# Side-chain replacements in a minibinder against a Phaeodactylibacter DUF4442 protein

The target was a DUF4442 domain-containing protein from Phaeodactylibacter.

Target sequence: MANFKAPWKMRLFFLQRLPSCLFWGVRIESCTASACAVSLPYRWATQNPFRSIYFAALAGAAELSTGALAMLALSGQPPASMLITKVEAHFIKKADTRTTFTCEDGAALRTAVQQALQNEEGQEFTAISTGRNIHGEAVCTVRLTWSFRKRRKKR

Starting minibinder: DDDDDREIIVRIELDLKNGKISASAEDPNDPSNSKSDEEDLPDYDAAQLNEWYNGDDDDDAFFLNFKIMFKAFFKVDLAFFDYLSDLYFDS

Co-folded model of the target and the binder:
């Protein structure tokens, strides 16, 4: 696959392969260096007494929308790690339709990566992903703190 | 009769630096009706993050980090399932 020559496309490929057991039906609707939209279908409500998508599935889609931007921010840069250190999720309305998570923090994530490359202790940034139903209503907001740290060479 | 229109607010916080997950659910129309919980993540400590930062394969660390997040949120799904079901159906 020609996409395996680009490191960020390789990381996205691994994300798609590994979480497919956990996120079947998850779709990247769009992803640029600035913004990423990820959707997931409503599949389980008929057996769920409160008719909502599982919190774990919602959080996973939100994480992917911010993680895709973080991977793009690392693309073409000197080696650096990217890890989540904190997640704060507010579920404010039942997610009973296809739900789309959008993160627009791509520029800020690129800035955080650049700062992490200049700092031995790294850099954190809290990205925000908002999940909206098919009616445009916000059902969930997720704040994900990404930690970036340049790789250190050891002898 | 209008349980589908209820707006129960659920907050979930995962803190990997301290190895904790917390969650709360409340009815904004009845704040005295709420549930909260906090647990330590089993078999986790801050040294695990250092191993992930310093590992040879970024993709392995990223996916292990992702799996811990997903499992922690799924535990909240399971722990709050009966409470949320009762609230939405008044049972």
């Amino acid at each position: 696959m020609a996409n395996f020559k680009a490191p960020w496309k390789m990381r996205l490929f691994f994300l798609q392969r590994l979480p497919s057991c956990l996120f079947w039906g998850v779709r990247i609707e769009s992803c640029t260096a600035s913004a990423c939209a990820v959707s997931l279908p409503y599949r389980w409500a008929t057996q769920n007494p409160f008719r909502s998508i599982y919190f774990a599935a919602l959080a996973g889609a939100a994480e992917l929308s911010t993680g895709a931007l973080a991977m793009l921010a690392l693309s073409g840069q000197p080696p650096a790690s990217m890890l989540i250190t904190k997640v704060e999720a507010h579920f404010i309305k039942k997610a009973d339709t296809r739900t789309t998570f959008t993160c627009e923090d791509g520029a800020a994530l690129r800035t955080a990566v650049q700062q992490a490359l200049q700092n031995e202790e790294g850099q954190e940034f809290t990205a925000i992903s908002t999940g909206r139903n098919i009616h445009g209503e916000a059902v969930c907001t997720v704040r994900l703190t990404w930690s970036f740290r340049k790789r250190r060479k050891k002898r | 009769d209008d349980d589908d229109d209820r707006e129960i607010i659920v907050r979930i916080e995962l803190d990997l630096k301290n190895g904790k997950i917390s969650a709360s659910a409340e009815d904004p129309n009845d704040p005295s009706n709420s549930k909260s919980d906090e647990e330590d993540l089993p078999d986790y400590d801050a040294a695990q993050l250092n191993e992930w930062y310093n590992g040879d394969d970024d993709d392995d660390a990223f996916f292990l980090n992702f799996k811990i997040m997903f499992k922690a949120f799924f535990k909240v799904d399971l722990a709050f399932f009966d409470y949320l079901s009762d609230l939405y159906f008044d049972s």

All structures and effects on binding were computed, and none was measured.

## The strand and the helices

In trial 1, the binder replacement V10→Q was predicted to be severely damaging relative to the starting design, the initial baseline. V10 lay in the binder's first strand, where it shared a backbone hydrogen bond with target F91 and rested against the rings of target F55 and F91. Glutamine kept these contacts, so the cost probably came from putting a polar amide in an aromatic environment and giving up valine's preference for strands. The binder's second helix also lost some packing.

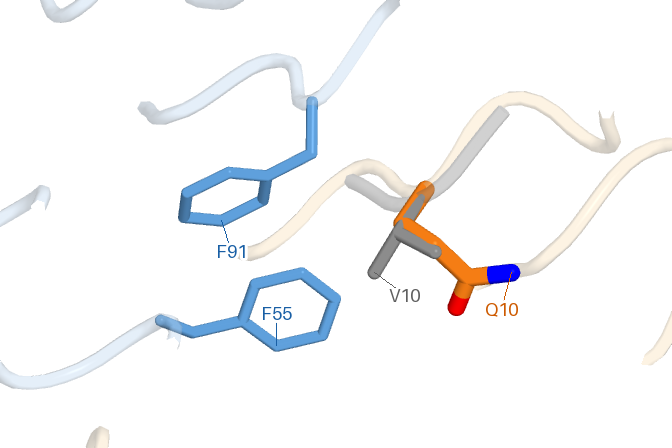
V10→Q beside target F55 and F91, with the old side chain in gray, the new one in orange and target residues in blue. In every panel, a dashed line is a polar contact in that particular model; some don't hold up in repeat predictions, and the text doesn't count them.

D59→S, in trial 2, was predicted to be tolerated, with no clear gain, and the baseline stayed. Neither side chain at this loop position made a lasting contact with the target. The pose nevertheless moved, and binder I8 took over from V10 as the backbone partner of target F91. The strand thus appeared able to pair in a second register, offset by two residues.

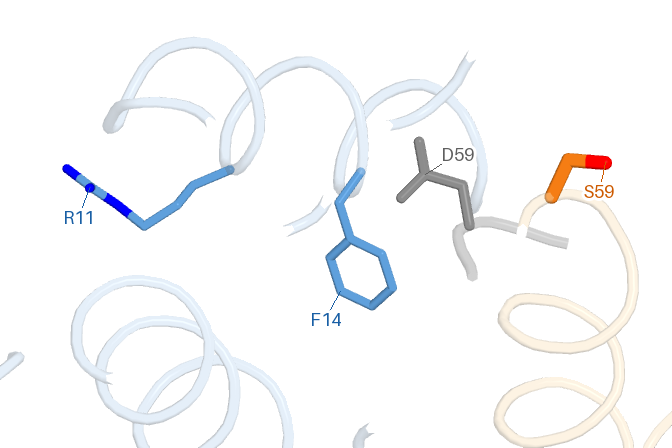
D59→S with target R11 and F14.

Trial 3 combined Y53→E and M69→H, and the variant was expected to be a much weaker binder. In the first helix, Y53 had lain against target L83, whereas glutamate formed a salt bridge with target R149. In the second helix, M69 had covered target A59, E63 and V87, whereas histidine hydrogen-bonded to E63 and touched I84. The new polar interactions seemingly did not repay the lost hydrophobic packing, although the two replacements could not be judged separately.

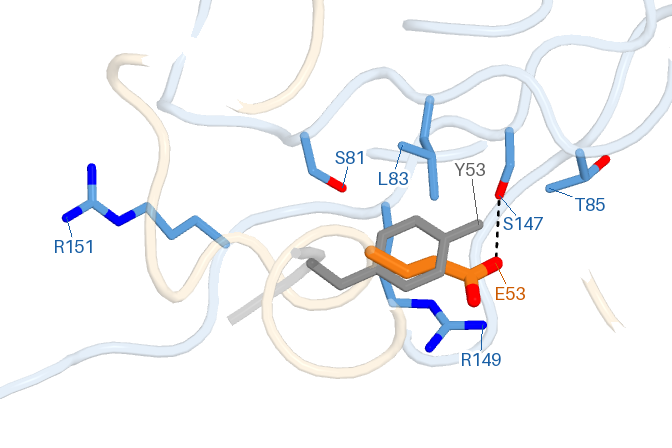
Y53→E among target S81, L83, T85, S147, R149 and R151.

For D15→Y, in trial 4, the prediction was neutral, and the replacement was not kept. D15, in the binder's strand, had only grazed target T85, and tyrosine found no consistent partner, so its ring apparently added no useful surface. The strand again slid to pair binder I8 with target F91.

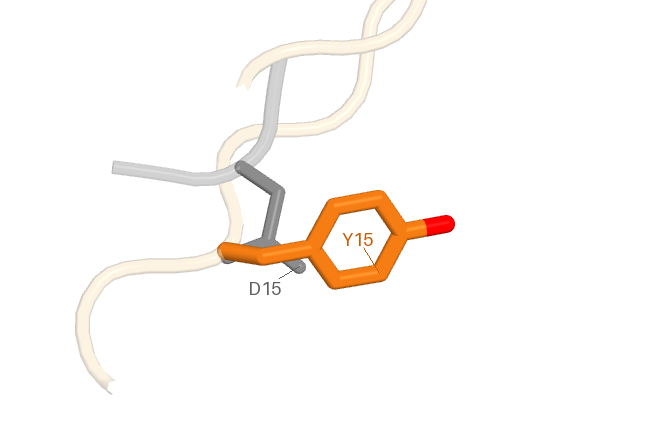
D15→Y with the old binder laid onto the new pose and no target residue near enough to be drawn.

Trial 5 paired D15→E with L49→I and was predicted to be tolerated without improving on the baseline. Glutamate, like tyrosine, made no stable target contact, suggesting that position 15 mattered little to the interface. In the first helix, isoleucine reached target L83, which leucine had not steadily done. The strand shifted here too, but these changes brought no net benefit.

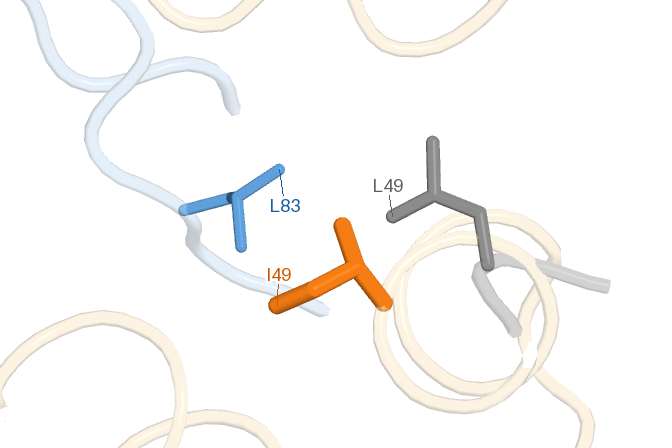
L49→I beside target L83, with the old binder laid onto the new pose.

The combination of Y53→N and L84→I in trial 6 was expected to give a weaker binder. Asparagine gave up the tyrosine's contact with target L83 and only brushed target R149. In the second helix, L84 had touched both target F50 and F55, but isoleucine retained only F50. Either loss could have been responsible, although both polar replacements of Y53 had now forfeited the L83 contact in poorer designs.

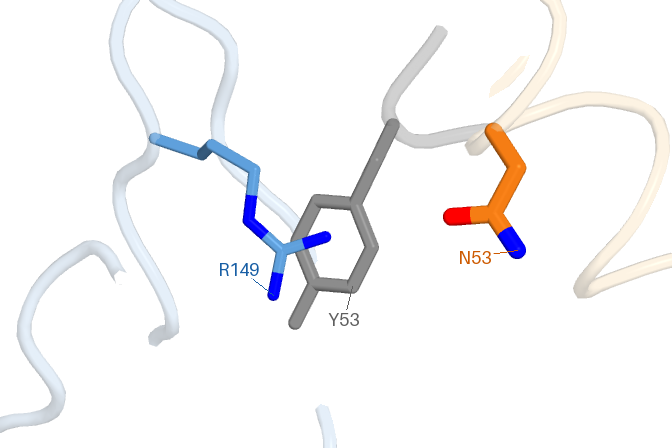
Y53→N near target R149, with the old binder laid onto the new pose.

## The loops and the second helix

In trial 7, K17→E with F70→P was predicted to be damaging. K17, in the loop after the binder's strand, had touched target T85 and formed a salt bridge with target E124, and both contacts vanished with the charge reversal. F70 had packed against target A56, which proline scarcely reached. Proline also lacks the backbone NH that a helix needs, so it may have distorted the second helix. The pose shifted, and the cost could not be assigned to either replacement.

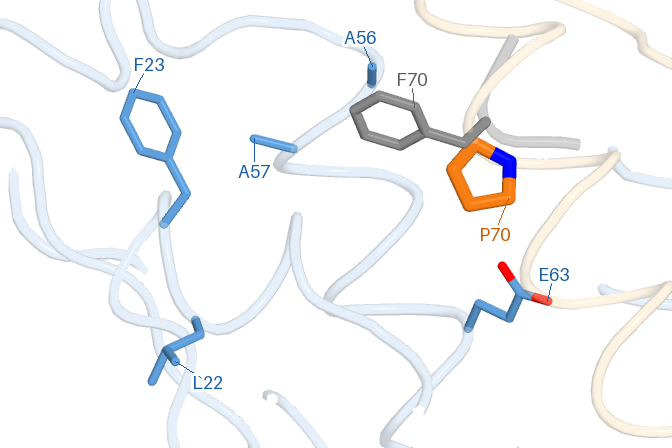
F70→P near target L22, F23, A56, A57 and E63.

F66→K alone, in trial 8, gave a design expected to be a weaker binder. The phenylalanine, in the second helix, had rested on target G60 and E63. Lysine formed a salt bridge with E63 but lost G60, and as the pose moved, binder Y53, M69 and L84 also lost packing. A hydrophobic ring therefore seemed more valuable here than a charge complementary to the nearby glutamate.

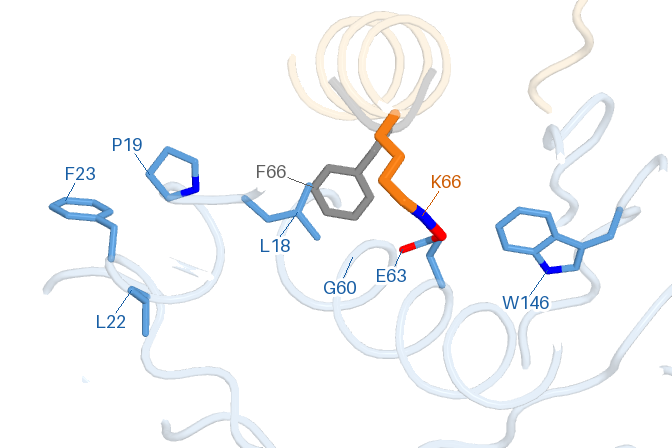
F66→K among target L18, P19, L22, F23, G60, E63 and W146.

Trial 9 introduced E7→Q and D58→G, which together were predicted to be advantageous and were carried into a new baseline. E7, just before the binder's strand, had touched target K93, whereas glutamine hydrogen-bonded to target H90 and lay against H90 and I92. In the loop between the helices, D58 had only marginal contact with target R151, whereas glycine hydrogen-bonded to it through the backbone, perhaps helped by its greater conformational freedom.

The strand also adopted the register pairing binder I8 with target F91. That shift had appeared in neutral trials, so it was unlikely to explain the gain by itself. Neither replacement was tested alone, and the credit belonged to the pair.

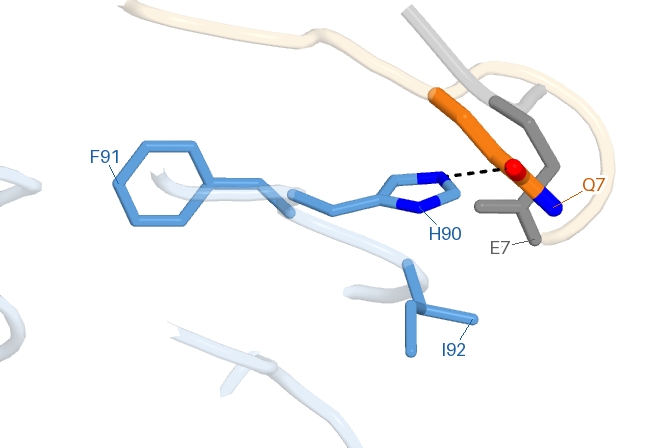
E7→Q beside target H90, F91 and I92, with the old binder laid onto the new pose.

Against this baseline, F62→I with N65→H in trial 10 was predicted to be damaging. Both positions lay in the second helix. F62 had spanned target M71, M82 and W146, while the smaller isoleucine reached only M82. Histidine preserved the asparagine's packing on target L83 and I84 and its hydrogen bond to the I84 backbone. Reduced hydrophobic coverage at position 62 was the more visible loss, but a cost from the bulkier histidine could not be excluded.

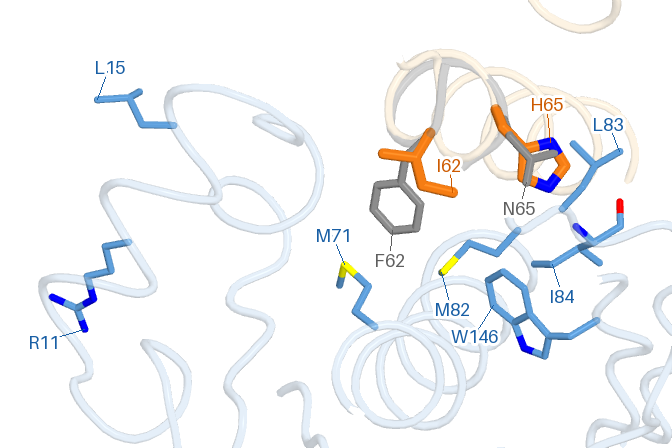
F62→I and N65→H with target R11, L15, M71, M82, L83, I84 and W146.

With F89→Y in trial 11, the design was expected to be a stronger binder, and it became the baseline, retaining Q7 and G58. Near the end of the second helix, F89 had touched only target F50. Tyrosine kept that contact, extended to target S52, F55 and K94, and hydrogen-bonded to target N48. Binder L84 and Y88 lost contact with F50, but the added hydroxyl apparently let the ring satisfy a polar partner while keeping its aromatic packing.

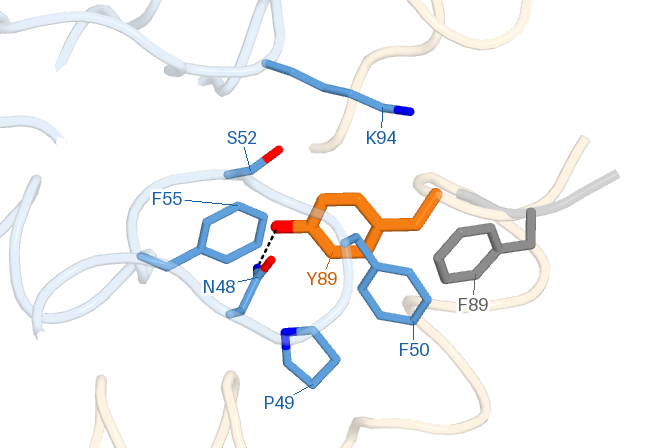
F89→Y among target N48, P49, F50, S52, F55 and K94.

## The helix flanks and the strand edge

Trial 12 brought together N54→Y and S85→A, a combination predicted to be strongly damaging. N54, in the first helix, had made a backbone hydrogen bond to target R152, whereas tyrosine packed against and hydrogen-bonded to target R149 instead. In the second helix, alanine largely lost the contact that S85 had made with target F50. The strand reverted to its original register, and binder Q7 parted from target H90 and I92. The penalty may have reflected this wider rearrangement, whose trigger was not isolated.

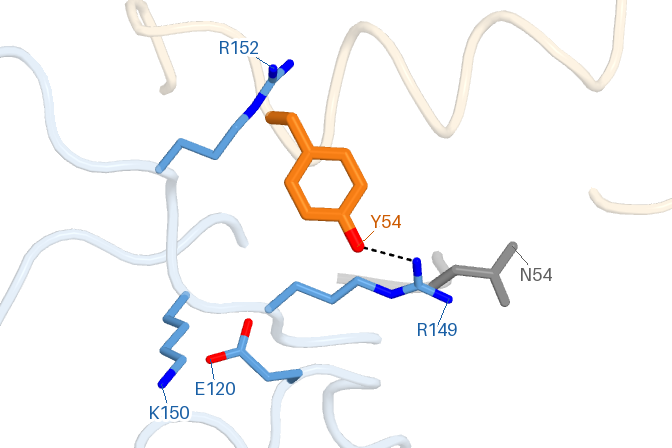
N54→Y near target E120, R149, K150 and R152, with the old binder laid onto the new pose.

A much weaker binder was also expected from D4→N with E13→K, in trial 13. Position 4, in the binder's N-terminal loop, had no persistent target contact with either residue. E13, in the strand, had lightly touched target T85 and K86, while lysine lay against target E88 without forming a salt bridge. The strand again returned to its original register, costing binder Q7 its contacts with target H90 and I92. The charge reversal may have favored that slip, but the local contacts did not explain so large an effect.

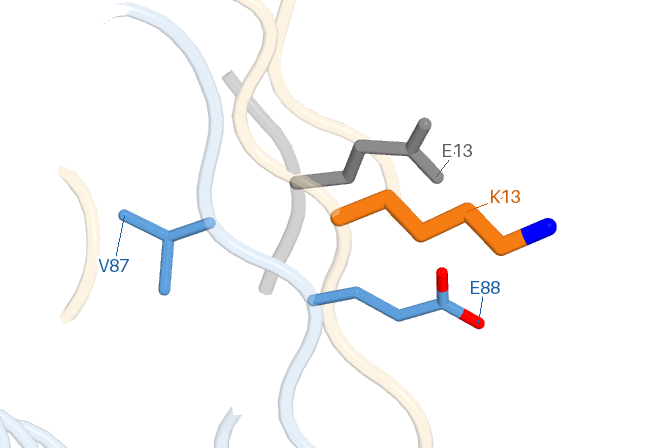
E13→K beside target V87 and E88, with the old binder laid onto the new pose.

## Helix side chains facing the target's backbone

N65→F, in trial 14, was predicted to be highly damaging. Phenylalanine still packed on target L83 and I84 but could not make the asparagine's hydrogen bond to the I84 backbone. Binder M69 also lost target V87, and binder Q7 lost target H90. A bulky nonpolar ring may have crowded the site while leaving a backbone group without a partner.

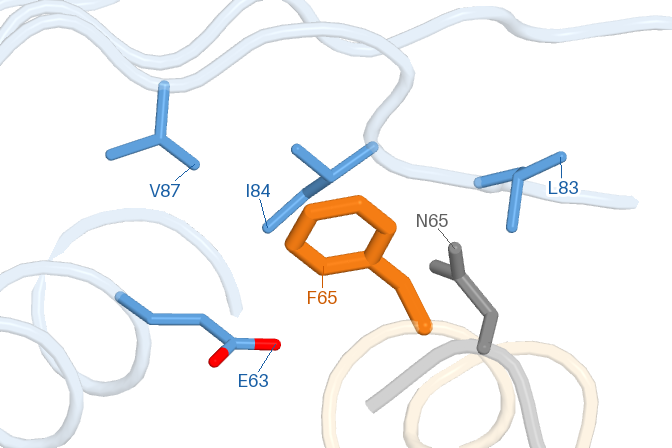
N65→F among target E63, L83, I84 and V87.

In trial 15, N65→S was expected to give a weaker binder, though by a smaller margin. Serine preserved both the packing on target L83 and I84 and the backbone hydrogen bond, yet binder Q7 again lost target H90. Together with the histidine and phenylalanine variants, this suggested that hydrogen bonding helped but was not sufficient, and that asparagine's size and geometry also mattered.

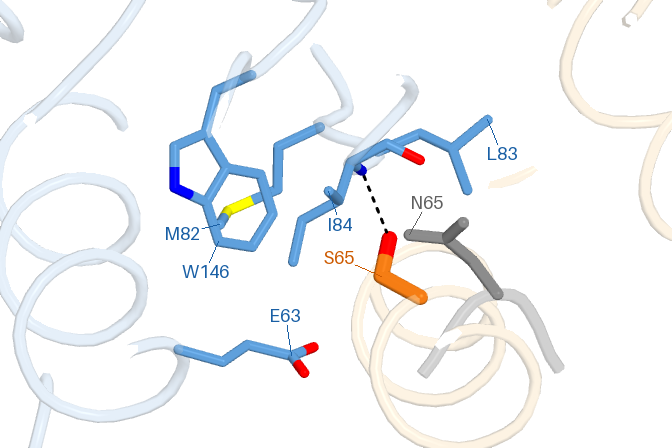
N65→S among target E63, M82, L83, I84 and W146.

The conservative replacement D77→E in trial 16 was predicted to be damaging. Both acids, on the second helix, packed against target Y54 and F55 and hydrogen-bonded to the backbone of target F55 and A56. The direct contacts therefore offered no explanation. The extra methylene may have disturbed the surrounding fit, since binder F74 lost target Y54 and binder Y89 lost target S52.

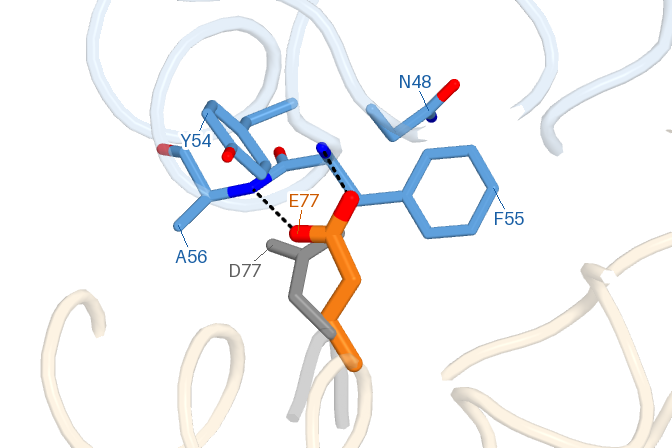
D77→E beside target N48, Y54, F55 and A56.

Trial 17 combined W52→A with D77→E and was predicted to be damaging. W52, in the first helix, had packed on target S81, L83 and R151 and hydrogen-bonded to S81 and the M82 backbone, whereas alanine merely skimmed L83. Glutamate retained the aspartate's contacts and added a hydrogen bond to target N48. The pose shifted, separating binder Q7 from target H90 and I92. Because D77→E was unfavorable alone, any further cost of removing the tryptophan remained uncertain.

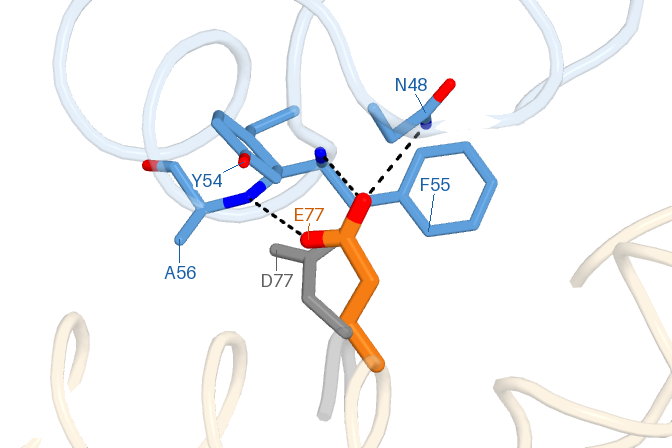
D77→E with target N48, Y54, F55 and A56 in the variant also carrying W52→A.

## What the target wants from a binder

The best design was the baseline from trial 11, carrying E7→Q, D58→G and F89→Y. It was expected to be a much stronger binder than the starting design, and its interface was modelled with confidence.

Final minibinder: DDDDDRQIIVRIELDLKNGKISASAEDPNDPSNSKSDEEDLPDYDAAQLNEWYNGDDGDDAFFLNFKIMFKAFFKVDLAFFDYLSDLYYDS

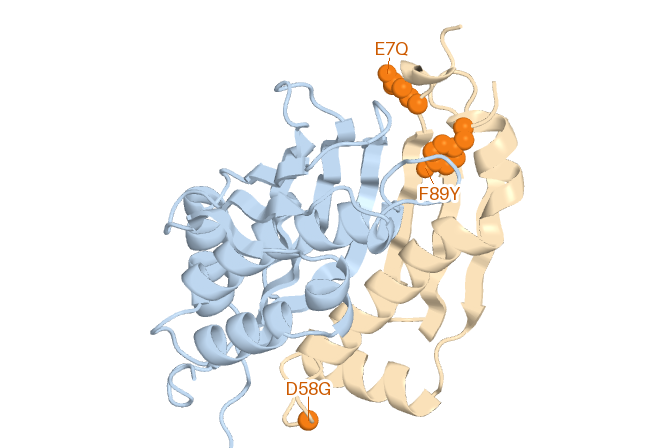
The final complex, with the target in pale blue, the binder in pale orange and side chains that differ from the start as orange spheres.

The predictions favored a strand whose backbone paired binder I8, V10, I12 and L14 with target F91, A89, V87 and T85, respectively, with nonpolar side chains at positions 8 and 10 facing target F55 and F91. Binder Q7, beside target H90, and G58, beside target R151, were favored as a pair.

Along the helices, the models favored broad hydrophobic coverage: binder W52 and Y53 over target L83, and binder F62, F66, M69 and F70 along the adjoining surface. Most of these were changed only in combination, with F66 alone tested singly. Binder F73, never replaced, spanned target F55, A56, A59 and the neighboring strand. The preferred polar groups were closely fitted ones: binder N65 for the target's I84 backbone, binder D77 for its F55 and A56 backbone, and binder Y89 for target N48. Binder positions 15 and 59 tolerated the replacements tried.

The predictions argued against trading hydrophobic packing for salt bridges, placing glutamine at binder position 10, and resizing the polar side chains at 65 and 77. They also disfavored, in combination with other replacements, proline in the second helix and charge reversals at binder positions 13 and 17.